# Reading the interface between a minibinder and a bacterial Killer protein

The surface this binder covers on Killer protein, a bacterial target, centres on one helix and the loop beyond it. The helix offers a nonpolar patch of methionine and alanine, with polar and charged side chains at either end, and the loop adds an isoleucine and a proline.

Target sequence: MIKSLKHKGLEEFFNSGSTRGIQAAHANKLRMQLAALDTATVIEDMNIPGYRLHPLKGDRKGLWSITVNGNWRVTFEFTDGNVYIVNYEDYH

Starting binder, 84 residues: MKVVVRFYSEEAANKFINVVFNLYPKIRKTAVFAAFYSKDEKTFVFRLRPGKRIEDLLEFVKKQASGFSESEIKSIAVKADDEQ

Here is the predicted structure of the unmutated complex.
Amino acid sequence: MIKSLKHKGLEEFFNSGSTRGIQAAHANKLRMQLAALDTATVIEDMNIPGYRLHPLKGDRKGLWSITVNGNWRVTFEFTDGNVYIVNYEDYH
Amino acid sequence: MKVVVRFYSEEAANKFINVVFNLYPKIRKTAVFAAFYSKDEKTFVFRLRPGKRIEDLLEFVKKQASGFSESEIKSIAVKADDEQ
């Protein structure tokens, strides 16, 4: 279950459906990704075709990453079936 | 176990996904699926949540599909996790 979001526009989208703080073209993909994160019980539930689920390293160790589209990523912590600090970022 | 929904058009698929998303906030804690995702632009997959029954997931999906015509939905099928 999603317990916290870092990105304010993504948080608004998750709570209200408003696309003001996200790219509108990503809305359908982000809805699916947020629902998957909210319902996941183990990290392997996020191993979905096209998501390219992988752990981050170095200074970002402890985070996971999935691909939205192009260079855009959703990153998050996953602990005991809960998801924290969900972020939405452009990764070049 | 999973339920696979196939549509005749991308427009029909998008309409269905919006129905599910509008319902989801009310059912978050009791959802019969662990994940759902797009296999392609016309195909969605619902994975069964551990400890739930596939019959309940199929009933859920069929209920959300009930507002759609036979010209919009191509098929709704129960599949094993490794099946296409």

The binder meets this surface with its first helix and its sheet. From the helix, I17 and F21 rest against target M32, N18 hydrogen-bonds to target R31, and Y24 and R28 both reach target D38. From the sheet, F36 covers target M32 and A35, while Y37 lies against target I48 and P49. Throughout, target residues are labelled as such, and all others belong to the binder.

Every structure and binding effect here is computed rather than measured. Each candidate is compared with the parent sequence, meaning the best design up to that point.

## Candidate 1: positions 37 and 47

With Y to L at position 37 and R to F at position 47, the predicted interaction is weakened. In the parent sequence, Y37 covers target I48 and P49, and R47 hydrogen-bonds to the backbone of target D45. Leucine offers less flat surface and the phenylalanine side chain cannot donate that bond, so either loss could matter. The variant has no reliable pose to check this against, and both edits are dropped.

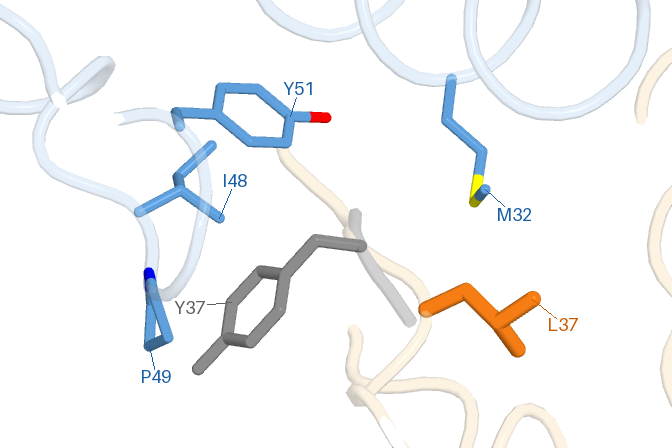
Y to L at position 37, overlaid on the parent pose, with the old side chain gray, the new one orange, and target M32, I48, P49 and Y51 blue. Only one of the repeated predictions is pictured each time, with dashes for its possible hydrogen bonds; some don't hold up in repeat predictions, and the text doesn't count them.

## Candidate 2: position 80

The predicted effect of A to P at position 80 is that binding gets neither stronger nor weaker. Neither residue makes lasting contact with the target from this loop, which presumably tolerates proline's rigidity. Elsewhere, Y24 picks up target A35 and S38 lets go of target M32. The parent sequence stays.

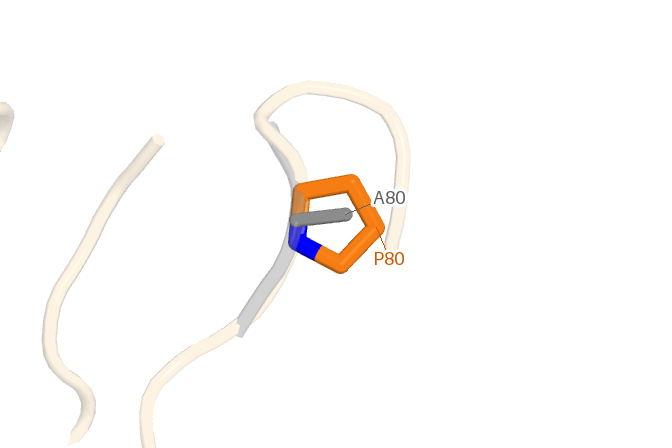
A to P at position 80, with no target residue near enough to show.

## Candidate 3: positions 28 and 44

The binder bearing R to P at position 28 and F to V at position 44 is predicted to engage the target about as tightly as the parent sequence does. R28, in the first helix, gives up target M1 and its salt bridge to target D38, while position 44, in the third strand, loses target M32.

The binder also shifts: Y24 leaves target D38 and T39, but F21 gains target A35 and I27 gains target T39. The new packing may offset the losses. Neither edit is kept.

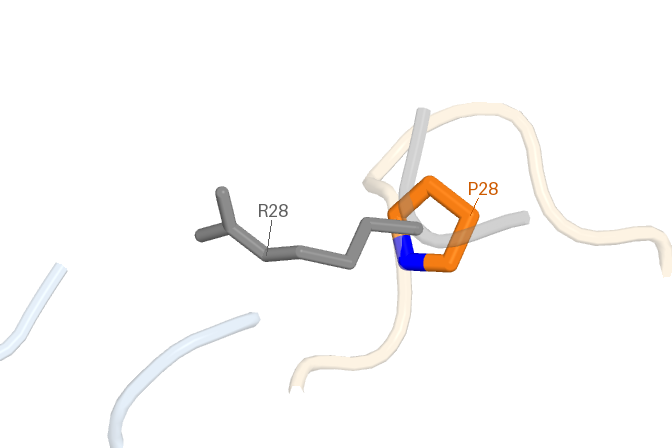
R to P at position 28, with the old binder overlaid on the new pose and no target residue in range.

## Candidate 4: positions 18 and 44

In the variant with N to S at position 18 and F to L at position 44, the modelled interaction is strengthened. The hydrogen bond from N18 to target R31 gives way to a serine that only grazes target N28 and R31, and L44 just brushes target M32. I17 gains packing against target N28, while F21 and S38 lose target M32.

Smaller side chains may let the helix settle differently, but the contacts do not clearly explain the gain or say which edit supplies it. Both enter the parent sequence.

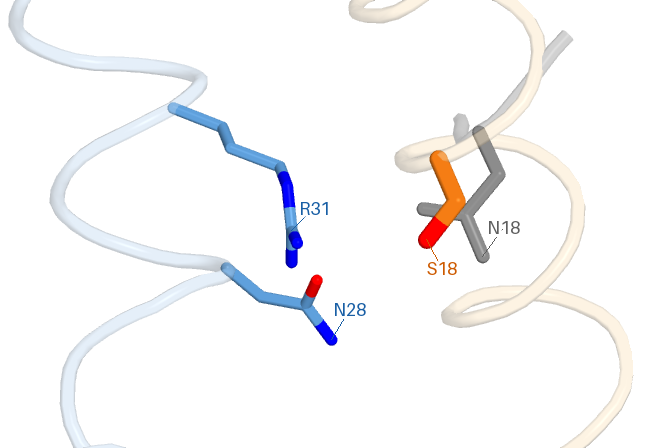
N to S at position 18, beside target N28 and R31.

## Candidate 5: positions 17 and 37

The effect of I to Y at position 17 with Y to M at position 37 is predicted to be much weaker binding. I17 sits against target N28, R31 and M32, where a tyrosine may be too bulky, and methionine removes the ring lying on target I48 and P49. No dependable pose emerges, so the blame cannot be divided. Both edits are discarded.

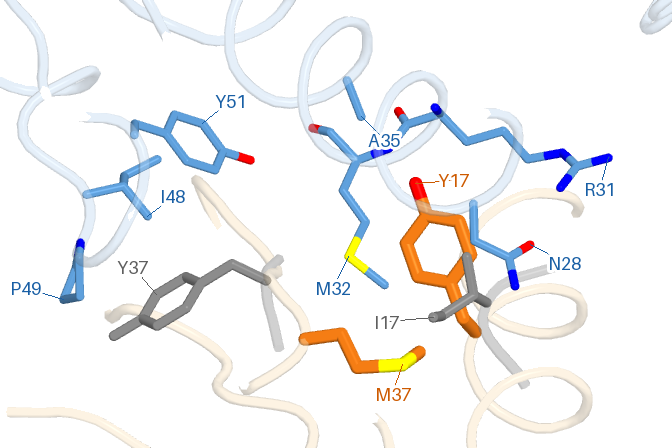
I to Y at position 17 and Y to M at position 37, with target N28, R31, M32, I48 and P49 among the residues shown.

## Candidate 6: position 14

The binder bearing N to Y at position 14 is predicted to hold the target less tightly than the parent sequence does. N14, in the first helix, both touches and hydrogen-bonds to target N28, whereas tyrosine keeps only the packing. R28 gains contact with target M1 and D38, but apparently too little to replace the polar pairing. N14 stays.

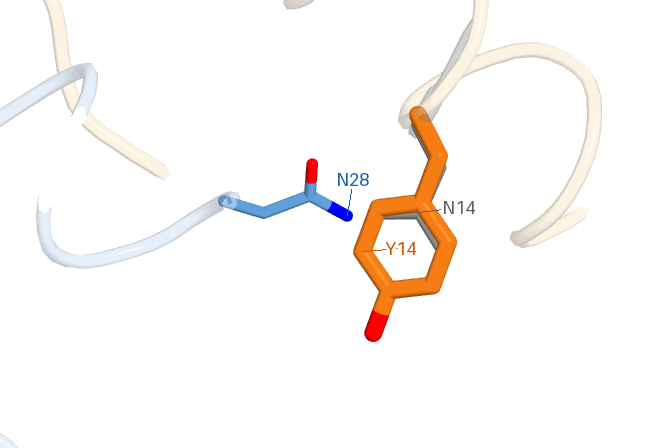
N to Y at position 14, next to target N28.

## Candidate 7: position 82

With D to N at position 82, the computed interaction is preserved. This loop residue has no stable target contact in either form, so its charge probably matters little. Elsewhere, Y24 gains hydrogen bonds to target A35 and T39, while A34 loses its backbone bond to target T39. The edit is not carried forward.

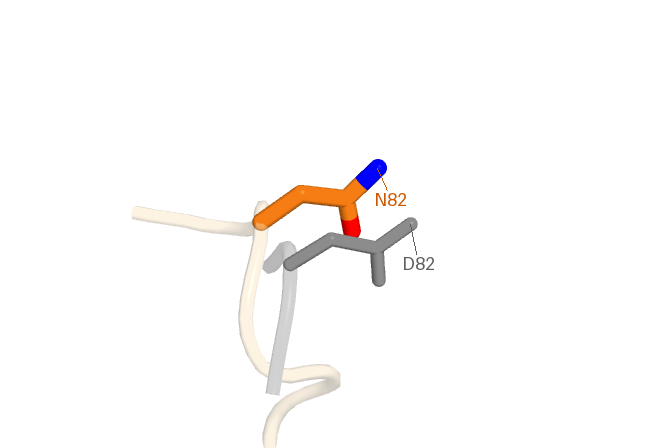
D to N at position 82, with no target residue close enough to draw.

## Candidate 8: position 28

The predicted effect of R to H at position 28 is weaker binding. In the current parent sequence, R28 leans on target F14 and forms a salt bridge with target D38. Histidine, shorter and mostly neutral, touches target M1 and D38 without that bridge. The hydrogen bonds from Y24 to target D38 and from A34 to target T39 also go, suggesting that arginine steadies its surroundings in this pose. R28 stays.

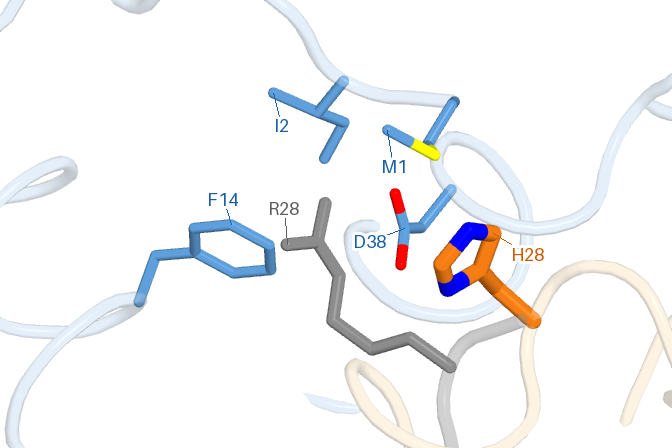
R to H at position 28, with target M1, I2, F14 and D38.

## Candidate 9: position 49

The binder bearing R to D at position 49 is expected to engage the target less tightly than the parent sequence does. R49 only skims target T39 from a loop, and aspartate makes no persistent contact. So small a change explains little, though a negative charge may be unwelcome near a surface carrying target D38 and D45. The edit is dropped.

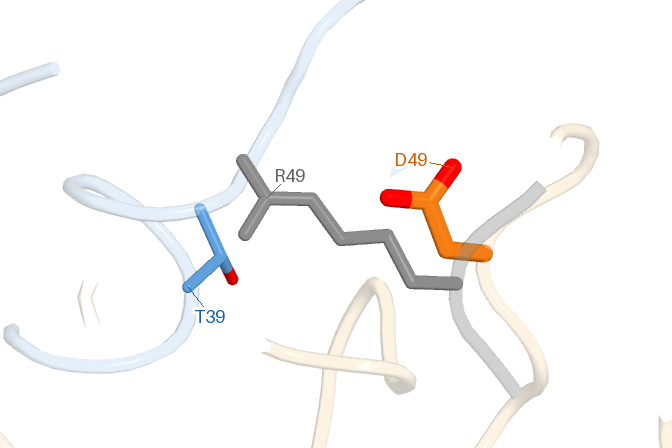
R to D at position 49, near target T39.

## Candidate 10: position 28

In the variant with R to Y at position 28, the predicted interaction is weakened. Tyrosine rests on target A35, giving up target F14 and the salt bridge to target D38. The binder moves, and although F21 regains target M32, the hydrogen bonds from N14 to target N28 and from Y24 to target D38 disappear. A ring seems a poor substitute for the charge pair, and the parent sequence is unchanged.

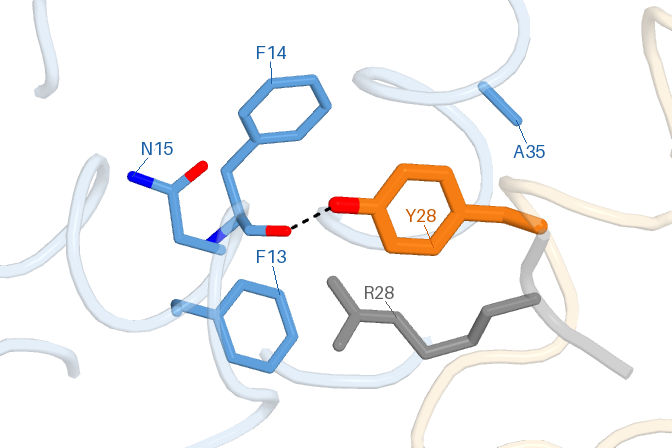
R to Y at position 28, with the old binder overlaid on the new pose beside target F13, F14, N15 and A35.

## Candidate 11: position 49

The expected effect of R to E at position 49 is that binding gets weaker. Glutamate keeps a glancing contact with target T39 and adds one with target T41, so lost contact is an unlikely cause. Two acids of different lengths both do worse here, which points toward charge. R49 is retained.

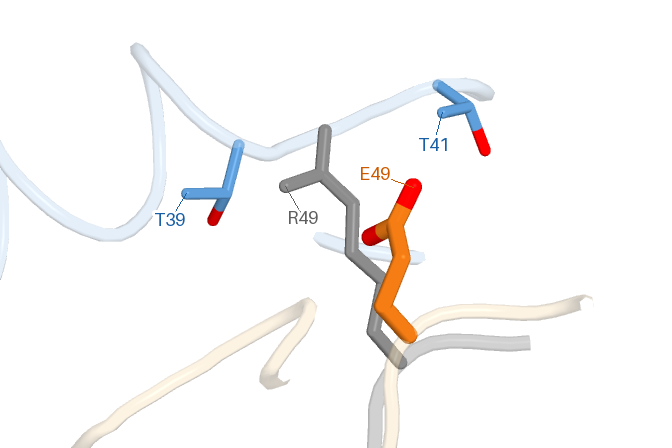
R to E at position 49, near target T39 and T41.

## Candidate 12: positions 34 and 44

The binder bearing A to Y at position 34 and L to V at position 44 is predicted to engage less tightly than the parent sequence does. A34, in the second strand, lies close enough to hydrogen-bond to target T39 through its backbone, so a large ring may not fit. Valine also shortens a side chain that scarcely reaches target M32. The variant cannot be placed with confidence, leaving both ideas tentative, and neither edit is kept.

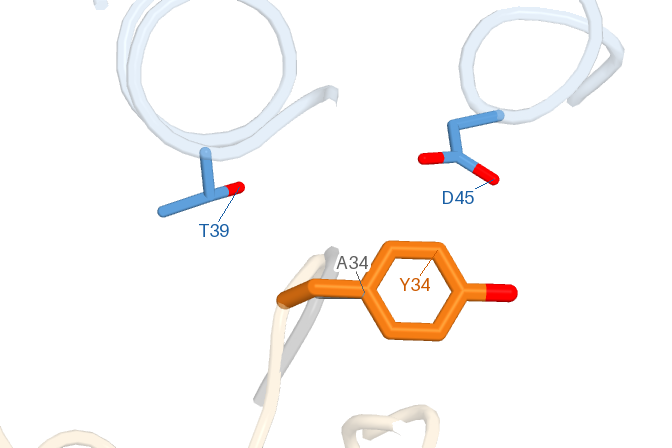
A to Y at position 34, with target T39 and D45.

## Candidate 13: position 21

With F to S at position 21, the modelled interaction is greatly strengthened. F21 lies against target R31, and serine keeps that contact while adding a backbone hydrogen bond to the same residue. Along the helix, S18 gains a hydrogen bond to target N28, and the bond between N14 and target N28 becomes a backbone one. Y24 trades its packing on target D38 and T39 for target R31.

Removing the ring plausibly lets the helix sit more snugly against this polar stretch. The edit joins the parent sequence.

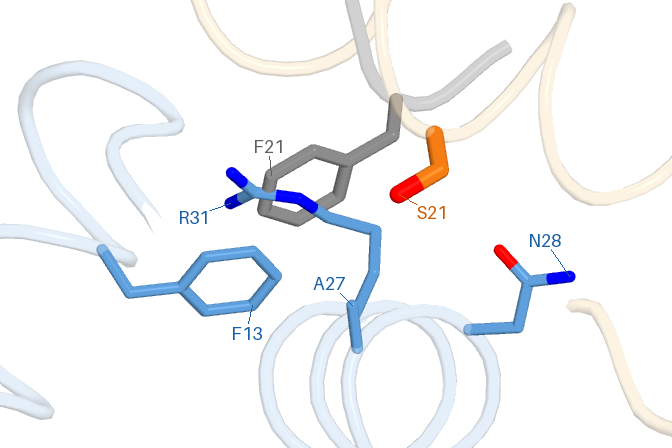
F to S at position 21, with target F13, A27, N28 and R31.

## Candidate 14: positions 24 and 34

The effect of Y to R at position 24 with A to E at position 34 is predicted to be far weaker binding. Y24 nestles against target R31 and A35 and hydrogen-bonds to target D38, while A34 bonds to target T39. The edits could set like charges together, arginine by target R31 and glutamate by target D45, but there is no trustworthy pose to confirm it. Both are dropped.

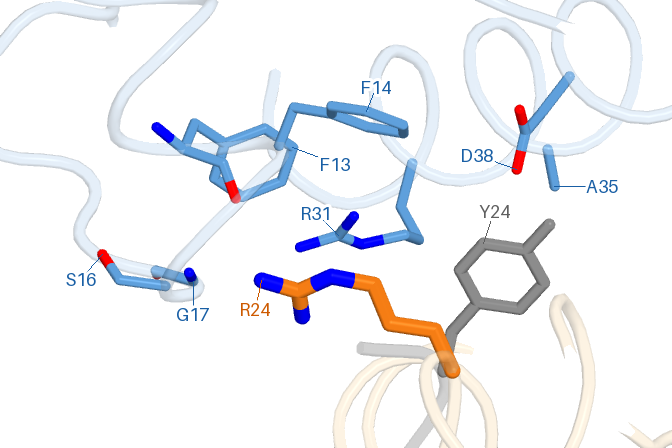
Y to R at position 24, overlaid on the parent pose, with target residues including F14, R31, A35 and D38.

## Candidate 15: positions 24 and 35

The binder bearing Y to S at position 24 and A to Y at position 35 is predicted to grip the target far less tightly than the parent sequence does. Serine keeps none of Y24's contacts. In the second strand, position 35 moves from target A36 to target I48 and P49. The pose changes, and I17 and S18 lose target N28. A gap at one site and extra bulk at the other could each contribute, and neither edit is kept.

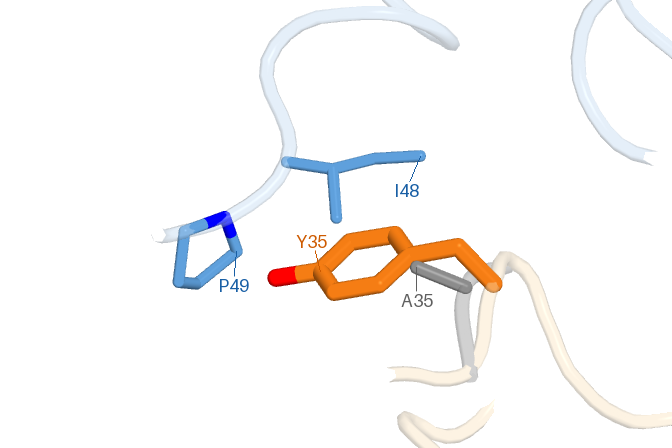
A to Y at position 35, with the old binder overlaid on the new pose beside target I48 and P49.

## Candidate 16: positions 17 and 24

In the variant with I to T at position 17 and Y to F at position 24, the computed interaction is greatly weakened. Threonine still meets target N28 and M32, though it has less nonpolar surface. Phenylalanine touches target A35 and D38, but loses target R31 and lacks the hydroxyl that bonds to target D38. N14, P25 and A35 lose target contacts too. Either edit might loosen the fit, and the parent sequence stays.

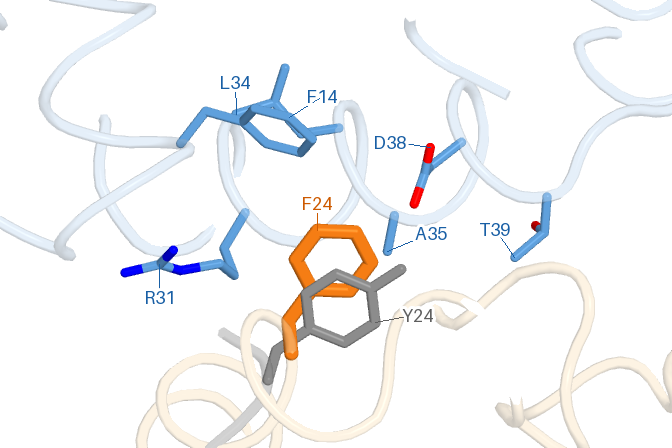
Y to F at position 24, with target F14, R31, L34, A35, D38 and T39.

## Candidate 17: positions 32 and 70

The expected effect of V to A at position 32 with E to K at position 70 is stronger binding. Neither loop position holds a target contact before or after. Elsewhere, P25 gains packing against target S16, and A34 against target T39. An eased loop or a more positive net charge might help, but the contacts do not establish a cause. Both edits are carried forward.

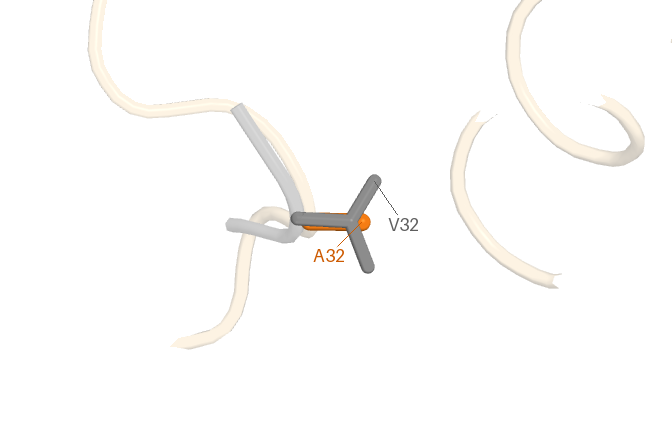
V to A at position 32, with no target residue near enough to appear.

## What this target wants from a binder

The best design overall is candidate 17, which carries S18, S21, A32, L44 and K70. Its modelled interface is confident, and it is predicted to bind far better than the starting binder.

Final sequence: MKVVVRFYSEEAANKFISVVSNLYPKIRKTAAFAAFYSKDEKTLVFRLRPGKRIEDLLEFVKKQASGFSKSEIKSIAVKADDEQ

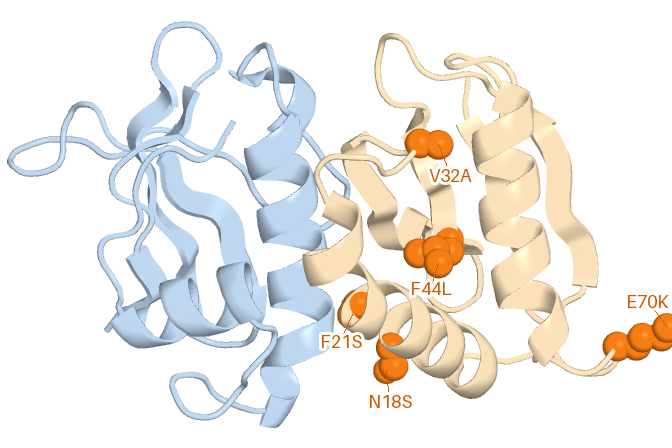
The whole final complex, with the target pale blue, the binder pale orange, and side chains that differ from the start as orange spheres.

Along the first helix, the predictions favor small polar residues facing target N28 and R31. Serine at position 21 is the clearest case, and asparagine is preferred to tyrosine at position 14, while S18 is tested only together with L44. Around them, I17 supplies nonpolar packing on target M32, Y24 covers target R31 and A35, and P25 meets target S16 and R31. Every candidate replacing Y24 does far worse, although each carries a second edit. At position 28, arginine paired with target D38 is favored over histidine or tyrosine, yet the earlier proline candidate suggests that a shifted pose can manage without the bridge.

On the sheet, the favored design keeps small alanines at positions 34 and 35, against target T39 and A36 respectively. Aromatic F36 lies over target R31, M32 and A35, aromatic Y37 covers target I48 and P49, and R47 donates a hydrogen bond to the backbone of target D45. Support for these choices comes from contacts and paired edits only.

The predictions argue most directly against acids at position 49 and the rings tried at positions 14, 21 and 28. With less certainty, they also discourage added bulk at positions 17, 34 and 35, and giving up the tyrosine at position 24 or 37.